Student: The target is an Imm-5-like domain-containing protein, with this sequence: MKPDTSDPTLPERDRQELIRWTVACAERLLPVFSAARPDDPRPGEALDGAVQFADGQLAVGKMRKLAFGCHAAAREASEDASTAVARACGQAVAVAHMAGHSRELARYTKKALAGTELARELEWQRAHVPERFREYVYSNLE

The starting binder is a nanobody: EVQLVESGGGLVQAGGSLRLSCVASGIIDLSGHSAWYRQPPGNERDWVATILRYSTSYADSVKGRFTVSRDNAKNTLYLQMNSLEPEDTATYYCWDIVNGIWGQGTLVTVSS

Structure prediction before any mutation:
Amino acid sequence: MKPDTSDPTLPERDRQELIRWTVACAERLLPVFSAARPDDPRPGEALDGAVQFADGQLAVGKMRKLAFGCHAAAREASEDASTAVARACGQAVAVAHMAGHSRELARYTKKALAGTELARELEWQRAHVPERFREYVYSNLE
Amino acid sequence: EVQLVESGGGLVQAGGSLRLSCVASGIIDLSGHSAWYRQPPGNERDWVATILRYSTSYADSVKGRFTVSRDNAKNTLYLQMNSLEPEDTATYYCWDIVNGIWGQGTLVTVSS
Repeated sequence: MKPDTSDPTLPERDRQELIRWTVACAERLLPVFSAARPDDPRPGEALDGAVQFADGQLAVGKMRKLAFGCHAAAREASEDASTAVARACGQAVAVAHMAGHSRELARYTKKALAGTELARELEWQRAHVPERFREYVYSNLE
Repeated sequence: EVQLVESGGGLVQAGGSLRLSCVASGIIDLSGHSAWYRQPPGNERDWVATILRYSTSYADSVKGRFTVSRDNAKNTLYLQMNSLEPEDTATYYCWDIVNGIWGQGTLVTVSS
């Protein structure tokens, strides 16, 4: 059943499924951040937590601190691409609370990458979102 | 086309040990998030262990007996299984979270 595109939250089971995709998107971007900021573990730690949430091993209430860590990492980054990737990680993790954050992955990918690499990555993201969520994630971006 | 290959399964007596391997090829990178699952005969696939960038976690039924690890240089995930019990009999699968890909599985049979 397709999710209601006007519902910013969705049920927890939907968020657990969708967050696997947002984590996958962020993981593919994370090397950009890690190359620039090898000593800052916060985006990677946040993605670890999101996987635990998706697996039912971390309660939703624990996820807000992880998202805050990503945004702190973004503020401390000195390069636009690294900042954008840290923000993408924060949005990916925030899906644990509100599925609507999934709509932000493309936005921050556009800030992190350019040219043919960007085009290829956006195509990957759209192709790999679970079918029932594609309209939810992308209908308000077109 | 198979991009994850499990190996190391076989027949072992209760109390014994086995080490499973999962080798990833090409575009699959096991250095981030990976997991082991198992499917006992006639049953659903059950979570066994997850290795994350900074932590590991285990199902209660295997905690203390199984250890997940990886060798990033070889792009290989391991599951060390000690103190095996007949209830551990299953086909064991590795799982790549990023690409959503399962391996083909390796059969472990634990005899009493």

How does it sit on the target?

Tutor: All structures and outcomes here are computed predictions, not laboratory measurements. Numbering is sequential along each chain, with no antibody scheme.

The nanobody lies against a mostly helical surface. In CDR1, His33 hydrogen-bonds to target Glu27 and Asp48 and rests on target Leu47 and Val51. In CDR2, Leu52 covers target Asp48, Val51 and Gln52, Arg53 forms a salt bridge with target Glu27, and Tyr54 leans on target Glu45. In CDR3, Ile97 meets target Val51 and Val98 meets target Glu27. Framework Trp47 lies against Gln57 in a target loop.

Student: How is binding affected by p.Ser57Thr?

Tutor: It isn't really, according to the prediction. Binder Ser57 in CDR2 only grazes target Gln57, while threonine, one methyl group larger, rests against target Gln52. That contact brings no evident benefit, so the starting design remains the parent, the best design so far and the basis for the next mutant.

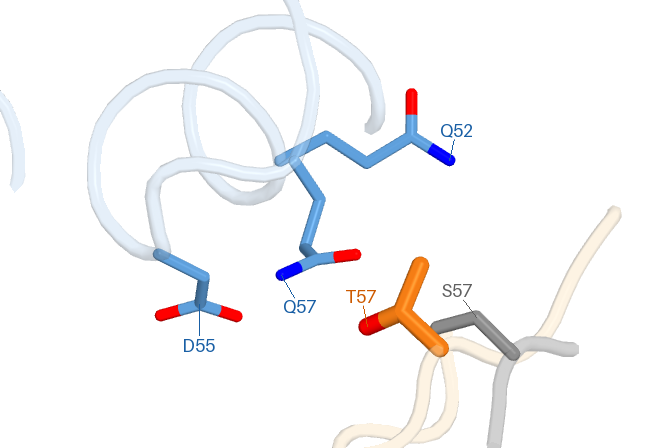
The p.Ser57Thr site with target Gln52, Asp55 and Gln57, showing the old side chain in gray, the new one in orange and target residues in blue. Each close-up shows one of several predicted models, with close polar atoms joined by dashes; the text follows the consensus of the predictions, so the two can differ.

Student: Does p.Leu52Phe reduce how well the binder holds on?

Tutor: Yes, the predicted hold is reduced. Leucine fits against target Asp48, Val51 and Gln52, whereas the mutant cannot be placed with confidence. A rigid ring may be too bulky for that stretch of helix. Leu52 stays.

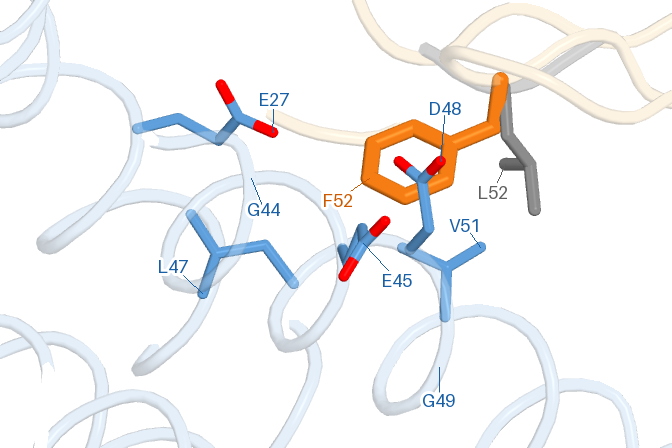
The p.Leu52Phe mutant laid onto the parent's pose, with target residues including Leu47, Asp48 and Val51.

Student: Does binding rise after p.Arg53Lys?

Tutor: No, it is predicted to fall. Arginine pairs with target Glu27 and makes a backbone hydrogen bond to target Asp48, but the lysine mutant has no reliable pose. Positive charge alone seems insufficient, perhaps because lysine lacks arginine's flat hydrogen-bonding end. The parent keeps Arg53.

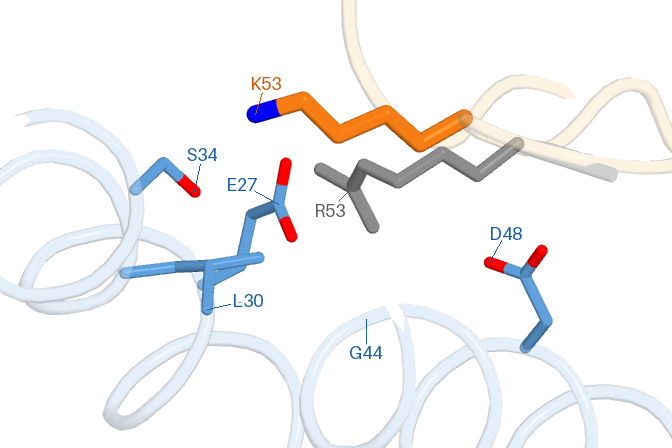
The p.Arg53Lys site with target Glu27, Leu30, Gly44 and Asp48.

Student: Would p.Ser57Asn disrupt binding?

Tutor: No, modelled binding looks undisturbed. The longer amide side chain settles against target Gln57, which serine only brushes. As with threonine, a little more contact here earns nothing, and the parent is unchanged.

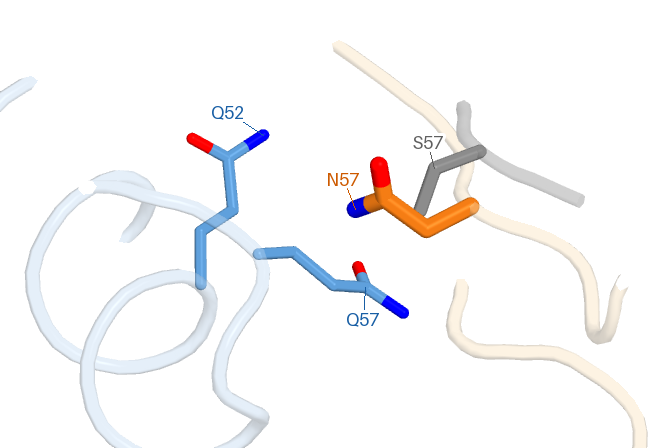
The p.Ser57Asn site with target Gln52 and Gln57.

Student: For p.Ser55Asn, what is the direction of any change in binding?

Tutor: No real change is predicted. At this CDR2 position, serine and asparagine both just skim target Asp48 and Gln52. The amide finds no new partner, and the replacement is not kept.

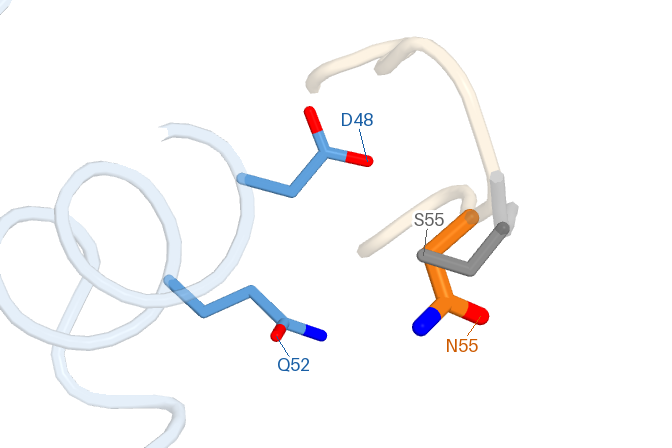
The p.Ser55Asn site with target Asp48 and Gln52.

Student: How is binding affected by p.Arg53Asn?

Tutor: Negatively, in the prediction. Asparagine is short and neutral, so it cannot reproduce arginine's salt bridge to target Glu27 and may not reach that residue at all. This is an inference, since the mutant's placement is uncertain. Arg53 stays.

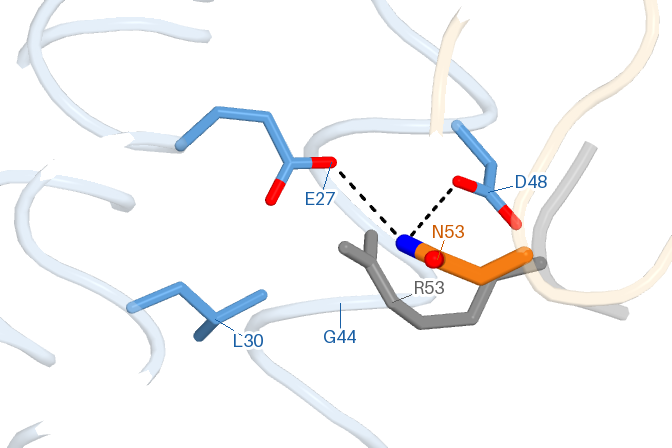
The p.Arg53Asn site with target Glu27, Leu30, Gly44 and Asp48.

Student: Does p.Ser55Gly loosen the hold on the target?

Tutor: No, the predicted hold becomes much firmer, and this mutant is the new parent. Serine hardly reaches target Asp48 and Gln52, and glycine has no consistent target contact. Elsewhere, binder Ile97 gains contact with target Val23.

The local contacts don't explain so large a gain. Glycine allows backbone angles that are less accessible to serine or asparagine, so it may let the CDR2 turn relax and the nanobody seat better.

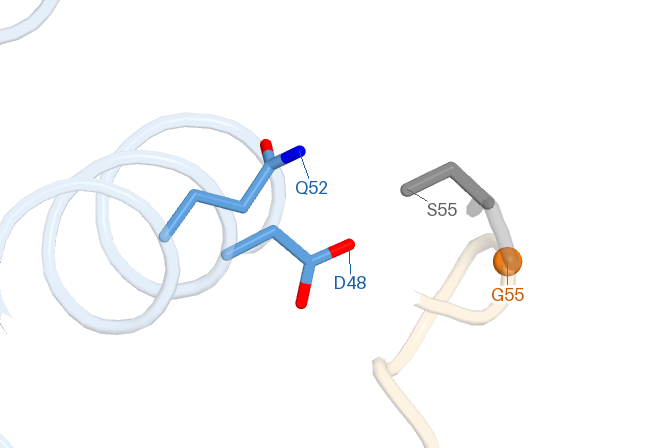
The p.Ser55Gly site with target Asp48 and Gln52.

Student: Does binding rise after p.Thr50Asn?

Tutor: No, computed binding falls. Both residues hydrogen-bond from CDR2 to target Asp55, so the contacts leave the loss unexplained. Threonine's compact, branched shape may support that bond better. Thr50 is retained.

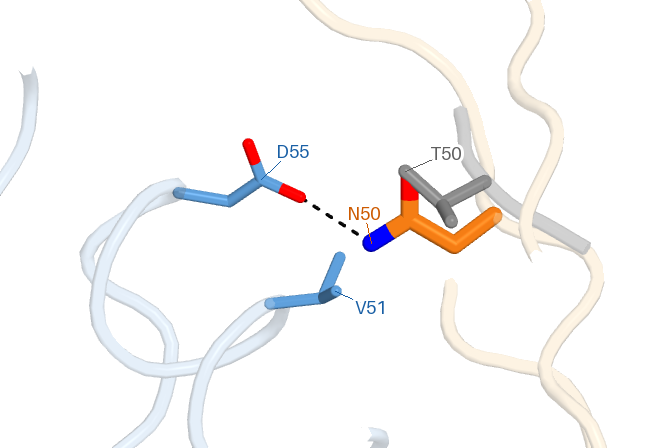
The p.Thr50Asn site with target Val51 and Asp55.

Student: Would p.Ile97Leu disrupt binding?

Tutor: No, it is predicted to enhance binding greatly. The parent's isoleucine lies against target Val23 and Ala24, and so does leucine, so no new partner accounts for the gain. Moving the branch one carbon farther from the backbone probably suits this small hydrophobic patch. The parent now carries Gly55 and Leu97.

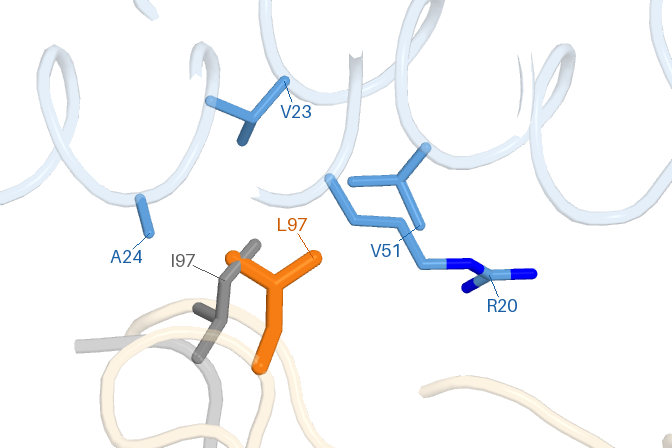
The p.Ile97Leu site with target Arg20, Val23, Ala24 and Val51.

Student: For p.His33Tyr, which way does binding move, if at all?

Tutor: Upward: predicted binding improves. Histidine hydrogen-bonds to target Glu27 and Asp48 and lies against Glu27, Leu47 and Val51. Tyrosine gives up the bond to Glu27 but keeps that packing, extends it to target Val23 and Asp48, and bonds to both the side chain and backbone of Asp48. Binder Val98 also gains contact with target Trp124.

The larger ring seems to fill the space between the target's helices better while still offering a polar tip. Tyr33 joins Gly55 and Leu97 in the parent.

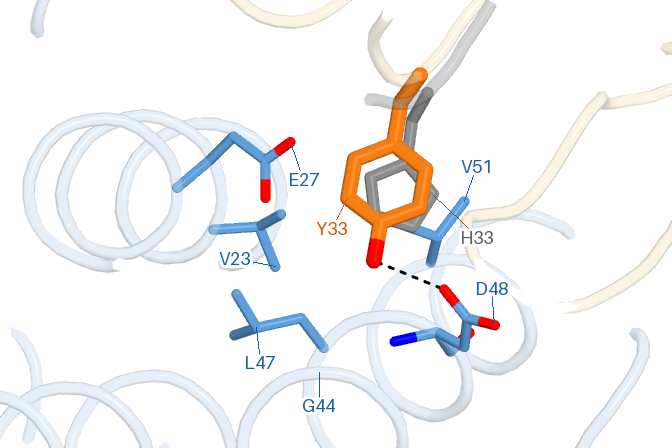
The p.His33Tyr site with target Val23, Glu27, Leu47, Asp48 and Val51.

Student: How is binding affected by p.Thr50Tyr?

Tutor: Very negatively, the prediction says. Tyrosine keeps threonine's hydrogen bond to target Asp55 and adds packing against target Val51 and Asp55. However, binder Trp47 loses its own bond to Asp55, and binder Leu97 loses the contact it has with target Arg20 in the parent. The ring may wedge the neighboring surfaces apart. Thr50 stays.

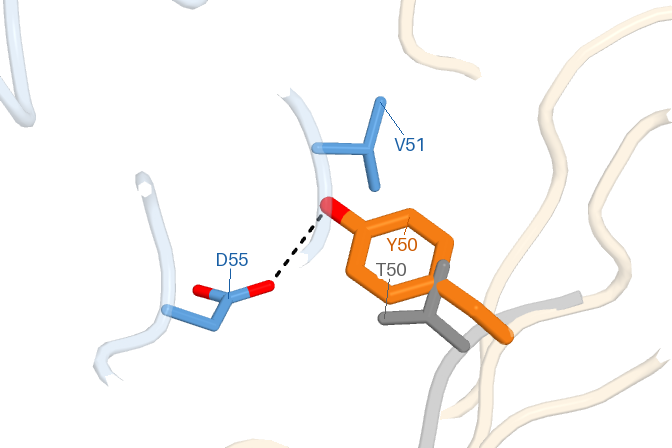
The p.Thr50Tyr site with target Val51 and Asp55.

Student: Does p.Arg53His weaken the binder's hold?

Tutor: No, the modelled hold is about the same. The salt bridge to target Glu27 and the contact with target Gly44 go, but histidine hydrogen-bonds to Glu27 and rests against it and target Leu30. The backbone bond to target Asp48 survives. A flat, polar side chain can apparently stand in for arginine, at least in this parent. With no gain, Arg53 remains.

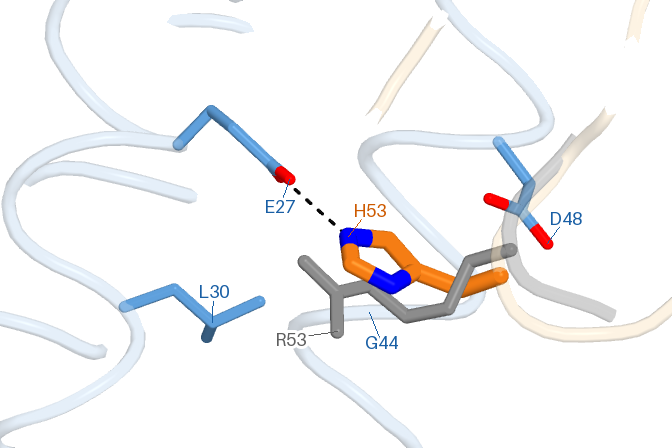
The p.Arg53His site with target Glu27, Leu30, Gly44 and Asp48.

Student: Does binding rise after p.Val98Ile?

Tutor: No, predicted binding stays flat. Valine already touches target Glu27, Arg28 and Trp124. Isoleucine keeps these and reaches target Ala24 too, but the extra carbon seems to add little. The parent keeps Val98.

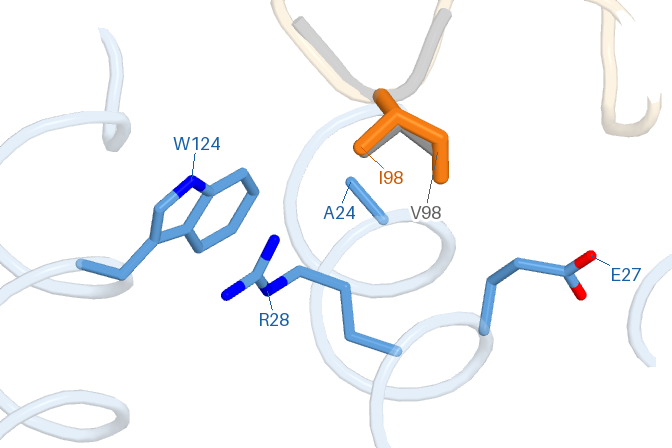
The p.Val98Ile site with target Ala24, Glu27, Arg28 and Trp124.

Student: Would p.Leu97Pro disrupt binding?

Tutor: Yes, severe disruption is predicted. Leucine's packing against target Arg20, Val23 and Ala24 gives way to a backbone hydrogen bond with Arg20 and contact with target Val51. Binder Trp47 also loses its bond to target Asp55, and binder Val98 parts from target Trp124. Proline's constrained ring probably reshapes CDR3 and shifts the wider interface. Leu97 stays.

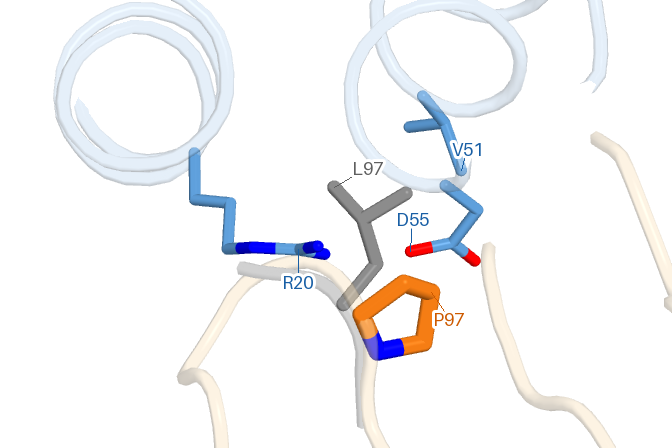
The p.Leu97Pro site, with the parent laid onto the mutant's pose, beside target Arg20, Val51 and Asp55.

Student: For p.Leu97Trp, what is the direction of any change?

Tutor: Sharply downward: computed binding deteriorates. Tryptophan keeps leucine's contacts with target Arg20 and Val23, leaves Ala24, and reaches target Val51 and Ala54. Target Arg20 gains a hydrogen bond from binder Tyr37 but loses its packing with binder Trp95. The large ring probably forces a poorer fit despite its new contacts, so the parent is unchanged.

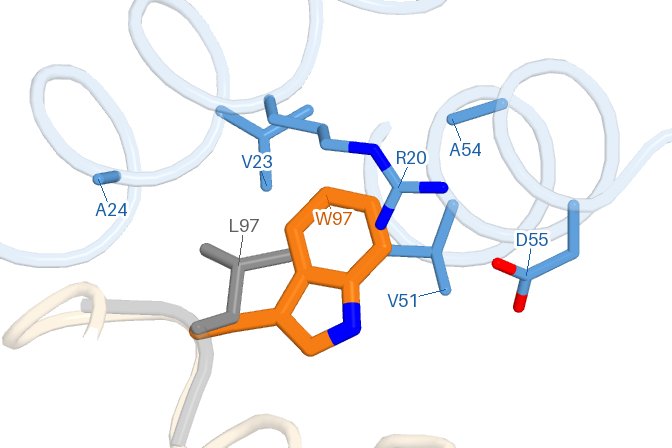
The p.Leu97Trp site with target Arg20, Val23, Ala24, Val51 and Ala54.

Student: How is binding affected by p.Arg53Phe?

Tutor: Negatively, and by a large predicted margin. No dependable pose emerges, so the explanation is tentative. Phenylalanine is flat like histidine, but its side chain offers target Glu27 neither a hydrogen bond nor arginine's salt bridge. Arg53 is kept.

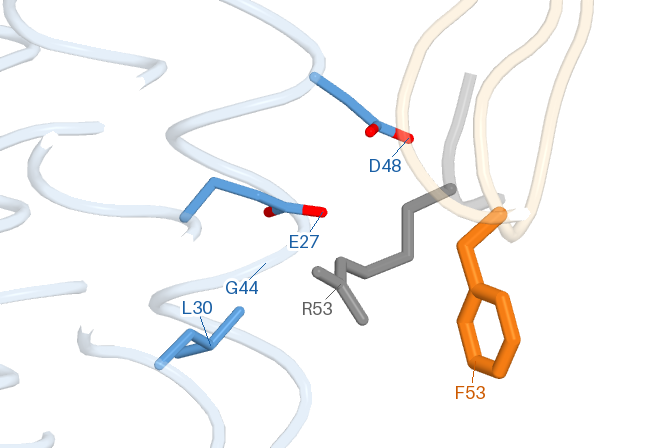
The p.Arg53Phe mutant laid onto the parent's pose, with target Glu27, Leu30, Gly44 and Asp48.

Student: Which design comes out best overall?

Tutor: The one carrying p.His33Tyr + p.Ser55Gly + p.Ile97Leu. It is predicted to bind far better than the starting design, with a confidently modelled interface.

Its sequence is: EVQLVESGGGLVQAGGSLRLSCVASGIIDLSGYSAWYRQPPGNERDWVATILRYGTSYADSVKGRFTVSRDNAKNTLYLQMNSLEPEDTATYYCWDLVNGIWGQGTLVTVSS

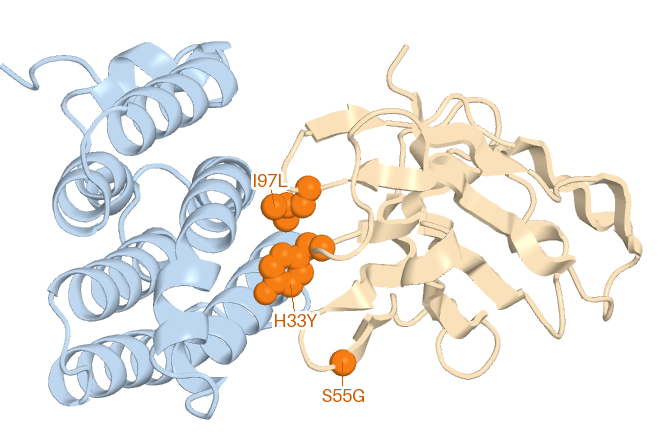
The whole final complex, with the target in pale blue, the binder in pale orange and p.His33Tyr + p.Ser55Gly + p.Ile97Leu as orange spheres.

Student: What does this target want from a binder?

Tutor: The predictions favor polar partners for the target's acidic Glu27, Asp48 and Asp55, with closely fitted packing between them. At binder position 33, tyrosine supplies both, covering target Val23, Leu47 and Val51 while bonding to Asp48. At 97, leucine suits target Arg20, Val23 and Ala24 much better than isoleucine, proline or tryptophan. Beside it, binder Trp95 rests on target Arg20, and either valine or isoleucine at 98 reaches target Trp124.

In CDR2, they favor threonine at 50, which shares target Asp55 with framework Trp47, and leucine at 52. Position 53 does best with a flat hydrogen-bond donor facing target Glu27, either arginine or histidine, while binder Tyr54 covers target Pro41, Gly44 and Glu45. Glycine is preferred at 55, probably for loop shape, and the small polar residues tried at 57 are interchangeable.

The predictions disfavor aromatic bulk at binder positions 50, 52 and 97, proline at 97, asparagine at 50, and lysine, asparagine or phenylalanine at 53. They also argue against adding contacts at one position at the expense of those its neighbors already make.